Scientist: The target is an N-acetyltransferase domain-containing protein: MDAPAALELRIVPANEATWDDLQTILTGTAGNCQCQRQRLGDRDWWHMPPSERGAILREETHCDDPRAAETIGLVAYDGDEPVAWCAVDRRSVFGRLRGSPVPWAGRDEDKDDDTVWAIACMIVRKGHRGRGHTYPLVAAAVEHARARGAAAIEGYPLLTAGSQVIWDELNVGALGPFTAAGFAEITHPTKRRLVMRLDL

The starting binder is a nanobody, numbered sequentially along its chain: QVQLVESGGGLVQAGGSLRLSCAASGSTSTFYLMGWYRQAPGKQREVVATSYGPGIPLYADSVKGRFTISRDNDKNTVDLQMNNLKPEDTADYYCRASGFSSGLSNLDYWGQGTQVTVSS

Structure prediction before any mutation:
């Protein structure tokens, strides 16, 4: 099967998930990052202790707070098992994207346009990878952004087929889920990096 | 209360075609996922085709090139055009739709199924 079958996932805004469930997804290397790589510039990221990265993520997700008006991401469940995480918010929230050349090269974009959203990070729980979970996750992120008034949503996937190991520790995702969700390539600024966009 | 209603199943000779249709009634939500699954006797349910939006649909390897999924978001319908049918395509076919309600939880719906039998 060219793409793994989507399982019966339940995908919720992170404020409707527990903090413990999100931390289960982020174990290991992802736990050290706490998905802060895209929000923090390199200097701040490298100097921030993992415990502080976690505290920021907890505040921004509003886990355990179903009444929260906002959250920075989505959590996916297979039955009761937390299996995947997606950081999705207004593009301007992700400070590292603002400073990175990839999203902007060859474009005349207003970096402060808060009607444009981004899928900045996706993490699939260790032991649950290779099952196609990012396909429904990207599709759900699109609908999450649409429901919150987004005019467009972007992603910045890596082309990994036949490629060397990537030094970038960012979990920006593979191309397939974005093309399936209807994103179109806008630019191809490096050999491996694409800017993908879906107007809403 | 969303109901998914499949139609278009039946008996067909090998090499023939069928078009399955699925309509979502009672929904005002946009579905982020619509798809077709099947279950042959004694086997587990498997994916046939999934649409995750206006982009390129995903197909099981066994049906790629023969089946085409299409959606009409205005009518909340998803169809499966099945060409060059083979006896191994014999199964109950189920429609699936997953919705995302504003900031709460996604809603996952399944139809009751429609039987497809392909005779040699």

Colleague: Every structure and every effect on binding described here comes from computation, not experiment.

Scientist: How does threonine in place of Gly55 affect the binder's recognition of the target?

Colleague: Recognition is predicted to suffer. This CDR2 glycine lightly brushes the target from Thr179 to Gly182, whereas threonine finds no steady contact and the binder sits differently. A branched side chain may disturb a loop shape that glycine allows.

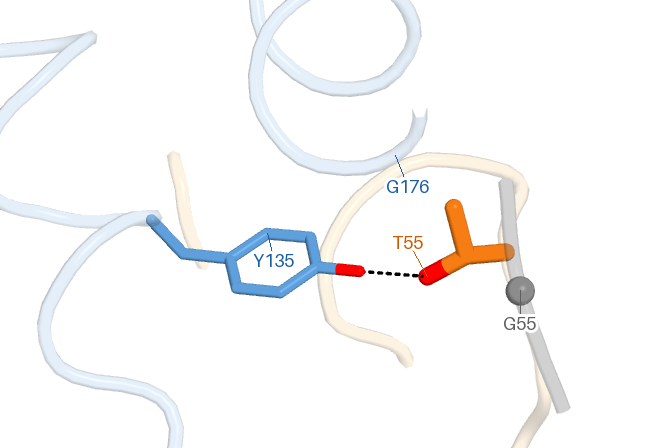
Threonine (orange) in place of binder Gly55 (gray), with target Tyr135 and Gly176 (blue) and the old binder laid onto the new pose. Only one of the repeated predictions is pictured each time, with dashes for its possible hydrogen bonds; only those that persist from model to model count as bonds in the text.

Scientist: Is the candidate with serine in place of the binder's Tyr32 a downgrade from the starting design?

Colleague: Yes, a large predicted downgrade. This CDR1 tyrosine rests against target Ile11, on a strand, and Ala139, Ala140 and Glu143, on a helix. With serine, the binder cannot be placed reliably. Such a small, polar group probably cannot cover that largely nonpolar patch.

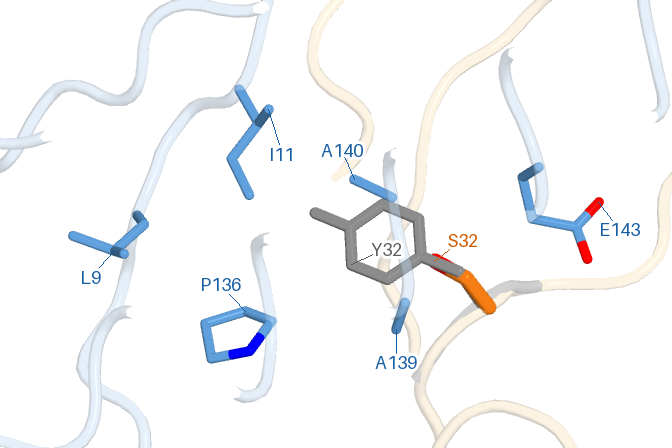
Serine in place of binder Tyr32, overlaid on the earlier pose near target Ile11, Ala139, Ala140 and Glu143.

Scientist: Does serine in place of the binder's Gly103 enhance affinity?

Colleague: No, predicted affinity is diminished. The glycine, in CDR3, only grazes target Glu16. Serine has no lasting partner, and the binding orientation changes. So faint a contact explains little, though the loop may need glycine's backbone freedom.

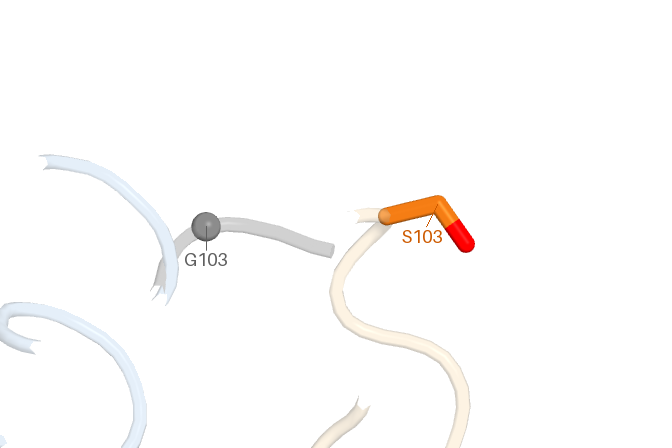
Serine in place of binder Gly103, with the old binder laid onto the new pose and no target residue near enough to draw.

Scientist: Do isoleucine in place of the binder's Thr30 and lysine in place of its Ser105 leave binding unchanged?

Colleague: No, computed binding goes down. In CDR1, threonine skims target Glu143, and isoleucine adds only a light touch on Arg146. In CDR3, lysine just reaches target Glu16, where serine has no steady partner. Meanwhile, binder Phe100 loses its packing against target His144. That loss may outweigh the faint gains, but neither change can be blamed alone.

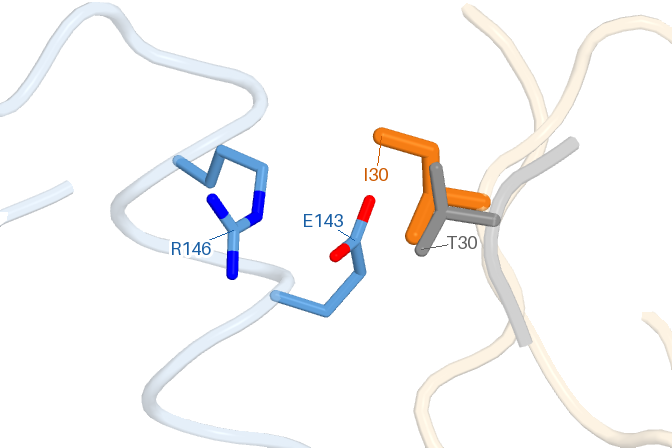
Isoleucine in place of binder Thr30, with target Glu143 and Arg146.

Scientist: Should I expect methionine in place of the binder's Tyr32 to boost binding?

Colleague: No, expect a steep decline. No dependable bound arrangement emerges. Methionine is hydrophobic but flexible, which suggests that the patch around target Ile11 and Ala140 needs the flat, rigid surface of a ring.

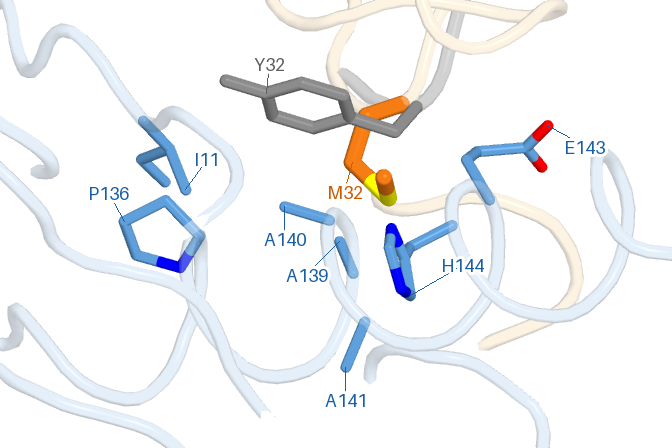
Methionine in place of binder Tyr32, overlaid on the earlier pose near target Ile11, Ala139, Ala140 and Glu143.

Scientist: Does valine in place of the binder's Leu58 improve binding?

Colleague: Yes, predicted binding improves, and this becomes the best design so far. Both side chains, in CDR2, lie against target Tyr135, and binder Arg96 stops packing against target Glu8. These contacts don't explain the gain, although the shorter valine may fit more easily.

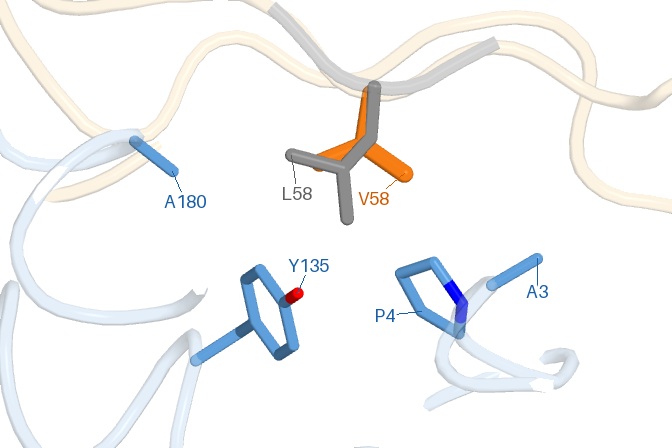
Valine in place of binder Leu58, with target Pro4, Tyr135 and Ala180.

Scientist: With that valine kept, what do phenylalanine in place of the binder's Tyr32 and serine in place of its Asn106 do to recognition?

Colleague: Modelled recognition improves, and both changes carry forward. Phenylalanine keeps the ring against target Ile11, Ala139 and Ala140 and adds Glu143, a contact tyrosine lacks in the valine design. In CDR3, serine lightly touches target Ile11 and Val12, where asparagine has no stable contact. Shedding the ring's hydroxyl may suit the nonpolar patch, but the two contributions cannot be separated.

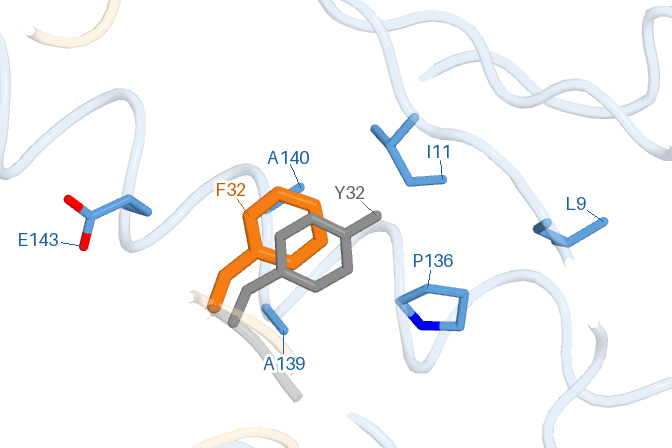
Phenylalanine in place of binder Tyr32, with target Ile11, Ala139, Ala140 and Glu143.

Scientist: Is a candidate with glutamate in place of the binder's Gly53 and threonine in place of its Ser105 a downgrade from the best design so far?

Colleague: Yes, a severe one by prediction. Beforehand, Gly53 in CDR2 grazes target Ala180 and Ala181, and Ser105 grazes target Glu16. Afterwards, the binder has no convincing placement. A bulky, charged group may be hard to accommodate beside those alanines, though the threonine could also contribute.

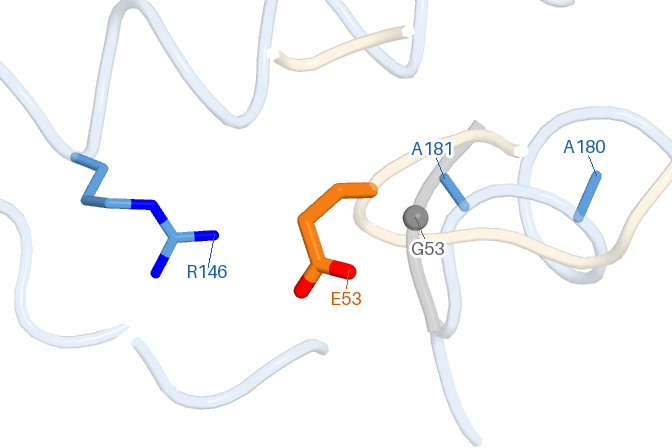
Glutamate in place of binder Gly53, overlaid on the earlier pose near target Arg146, Ala180 and Ala181.

Scientist: Does the candidate with tyrosine in place of the binder's Ser106 show enhanced affinity?

Colleague: No, computed affinity is greatly diminished. Serine only brushes target Ile11 and Val12, while tyrosine presses against target Arg10 and Ile11 and hydrogen-bonds to the backbone of Leu9. The contacts look richer, so they don't account for the decline.

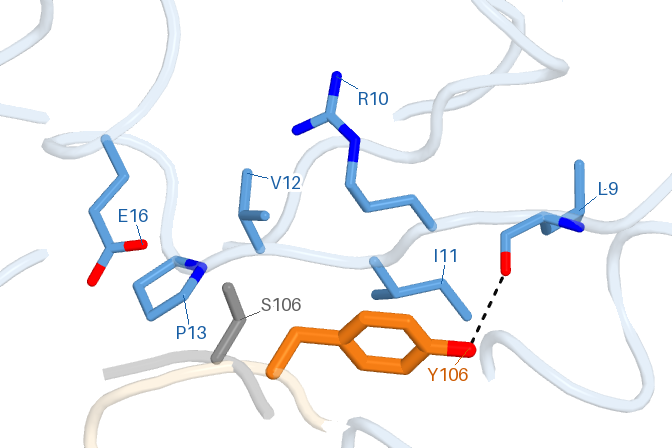
Tyrosine in place of binder Ser106, with target Leu9, Arg10, Ile11 and Val12.

Scientist: Does binding stay the same with asparagine in place of the binder's Arg96 and tryptophan in place of its Ser106?

Colleague: No, predicted binding falls sharply, with no trustworthy structure for the complex. Arg96, in CDR3, hydrogen-bonds to the target backbone at Leu7 and Leu9, and asparagine is probably too short to do so. Tryptophan may also crowd the target strand that serine skims. Either change could be responsible.

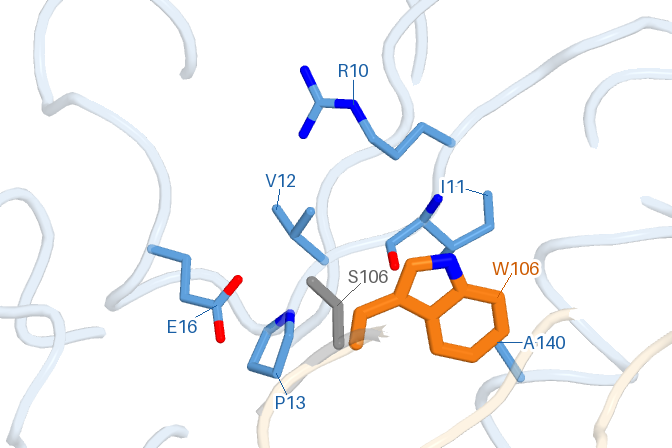
Tryptophan in place of binder Ser106, overlaid on the earlier pose near target Arg10, Ile11, Val12 and Glu16.

Scientist: Should I expect a boost from isoleucine in place of the binder's Leu33 and leucine in place of its Val58?

Colleague: No, expect a decline. Isoleucine firms up a glancing CDR1 contact with target Pro136, position 58 stays against target Tyr135, and binder Leu104 gains packing against target Arg148. However, target Glu8 loses its salt bridge to binder Arg45 and its packing with binder Trp110, and binder Ile56 no longer rests on target Thr179. Those losses plausibly outweigh the gains.

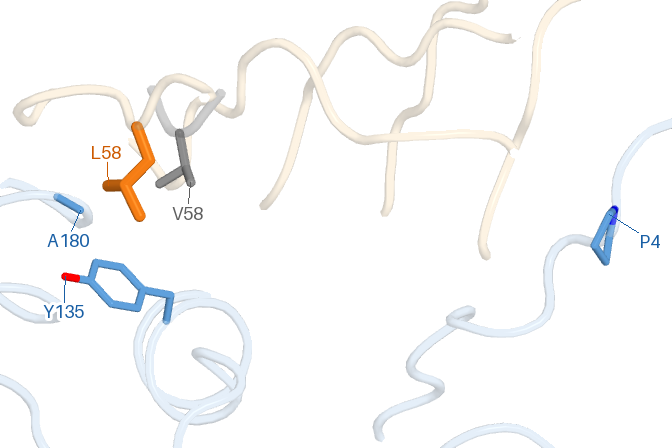
Leucine in place of binder Val58, with target Pro4, Tyr135 and Ala180.

Scientist: Do valine in place of the binder's Gly55 and tyrosine in place of its Gly103 improve binding?

Colleague: No, they make predicted binding far worse, and the binder's position becomes uncertain. In the best design so far, Gly55 forms a backbone-to-backbone hydrogen bond with target Ala180, while Gly103 has no regular partner. Replacing either glycine alone is also unfavorable in earlier candidates, so both loops may depend on their flexibility.

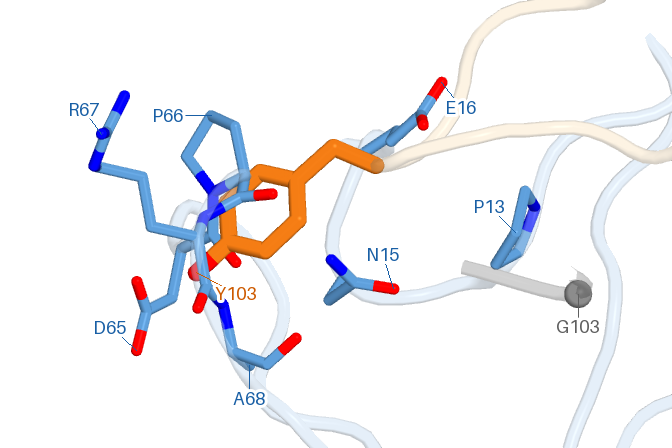
Tyrosine in place of binder Gly103, overlaid on the earlier pose near target Pro13, Asn15, Glu16 and Arg67.

Scientist: How does recognition respond to glycine in place of the binder's Leu104?

Colleague: It is predicted to improve, making this the best design so far. The CDR3 leucine lightly touches target Pro13, Glu16 and Arg148, and glycine makes similarly faint contacts, with His144 replacing Glu16. The binder also shifts: its Thr30 gains a hydrogen bond to target Glu143, and its framework Val47 settles against target Leu7 and Glu8. Its Tyr52 gives up packing against target Tyr135, Ala139 and Ala180. Removing the side chain may let the whole binder seat itself better.

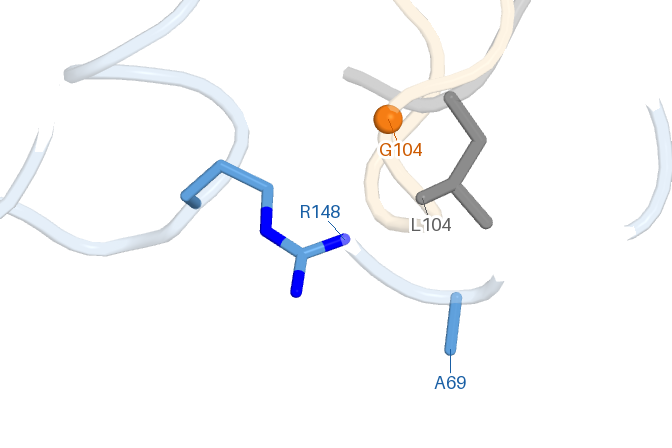
Glycine in place of binder Leu104, with target Ala69 and Arg148.

Scientist: On that design, should leucine in place of the binder's Val58 count as a downgrade?

Colleague: Yes, a predicted downgrade. Valine now lies along the target loop at Pro4, Ala5 and Ala6, whereas leucine meets Leu7. Target Glu8 loses both the salt bridge from binder Arg45 and the packing from binder Val47, and binder Arg96 loses its hydrogen bond to target Leu9. The longer side chain seems to nudge this stretch of the target away from its partners.

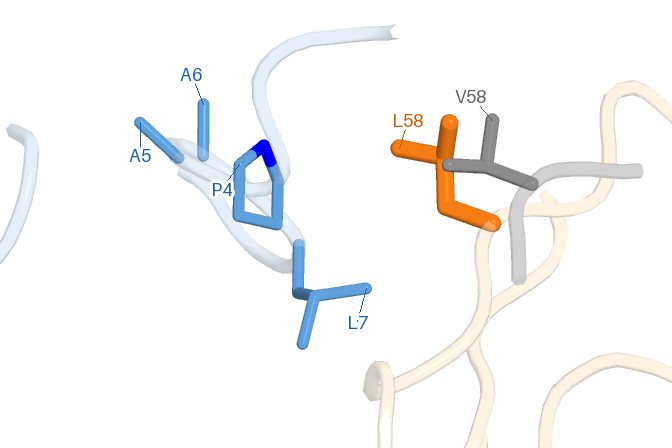
Leucine in place of binder Val58, with target Pro4, Ala5, Ala6 and Leu7.

Scientist: Does arginine in place of the binder's Thr30 enhance affinity over the best design so far?

Colleague: No, modelled affinity is diminished. Threonine's hydrogen bond to target Glu143 gives way to packing against Glu143 and Arg146, and the latter's positive charge probably repels the new arginine. Binder Tyr37 also loses its packing against target Glu8, as does binder Val47 against target Ala6 and Glu8.

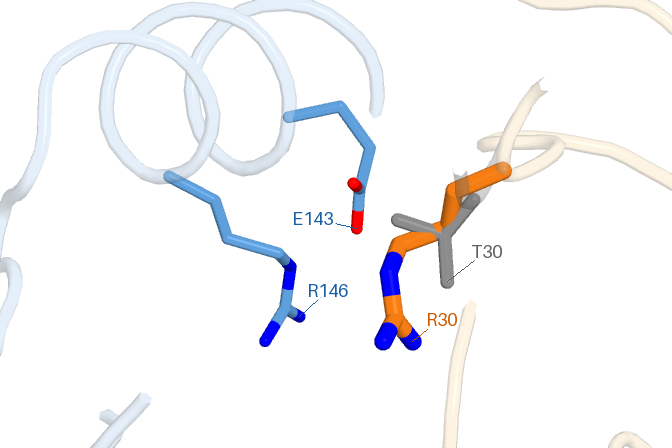
Arginine in place of binder Thr30, with target Glu143 and Arg146.

Scientist: Does phenylalanine in place of the binder's Gly55 leave binding unchanged?

Colleague: No, computed binding drops steeply, and no reliable complex is predicted. Gly55 has no persistent target contact by now, so the likelier cause is loop shape or lack of room, which would also fit the threonine and valine candidates.

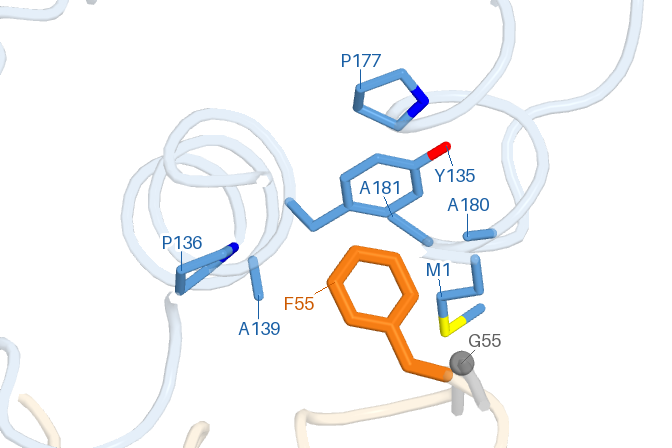
Phenylalanine in place of binder Gly55, overlaid on the earlier pose near target Tyr135, Pro136 and Ala180.

Scientist: Should I expect leucine in place of the binder's Pro54 to boost binding?

Colleague: No, expect essentially no change, so proline stays. This CDR2 proline sits against target Ala181, while leucine loosely touches target Ala180, Ala181 and Gly182. That particular packing appears to matter little.

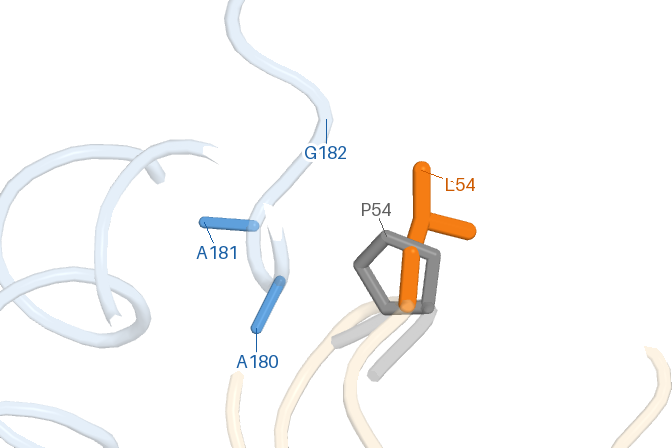
Leucine in place of binder Pro54, with target Ala180, Ala181 and Gly182.

Scientist: Which design is best overall?

Colleague: It is the binder with phenylalanine in place of Tyr32, valine in place of Leu58, glycine in place of Leu104 and serine in place of Asn106. Its interface is confidently modelled, and its predicted binding is far better than the starting design's.

Its sequence is: QVQLVESGGGLVQAGGSLRLSCAASGSTSTFFLMGWYRQAPGKQREVVATSYGPGIPVYADSVKGRFTISRDNDKNTVDLQMNNLKPEDTADYYCRASGFSSGGSSLDYWGQGTQVTVSS

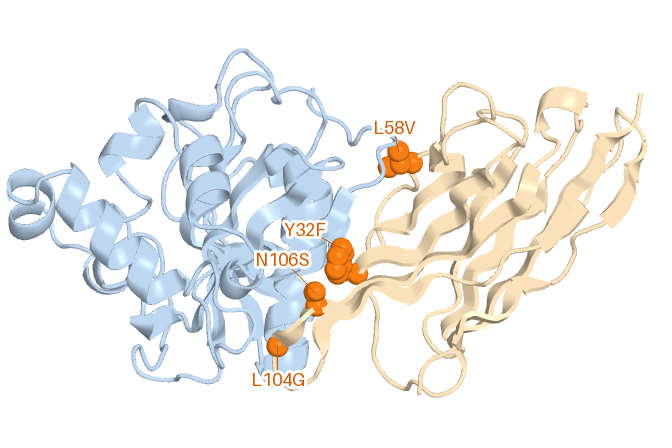
The whole final complex, with the target pale blue, the binder pale orange and the side chains that differ from the start as orange spheres.

Scientist: What does this target want from a binder?

Colleague: The predictions favor aromatic rings where the target's strand and helix meet. Binder Phe32 covers target Ile11, Ala139, Ala140 and Glu143, while binder Phe100 extends that cover to target Pro13, Leu74 and His144.

They also favor a close fit along the target's N-terminal stretch. Target Glu8 pairs with binder Arg45, surrounded by framework Tyr37, Val47 and Trp110. The binder's long Arg96 reaches the backbone of target Leu9, and its compact Val58 suits target Pro4 to Ala6 better than leucine does.

Elsewhere, small residues are often preferred. Binder Thr30 and Ser106 hydrogen-bond to target Glu143 and Glu16 respectively, and glycine is favored at binder positions 55, 103 and 104, and possibly 53. The predictions argue against removing the binder's ring at 32, placing a positive charge at 30 beside target Arg146, or putting a large aromatic group at 106, even one that adds contacts.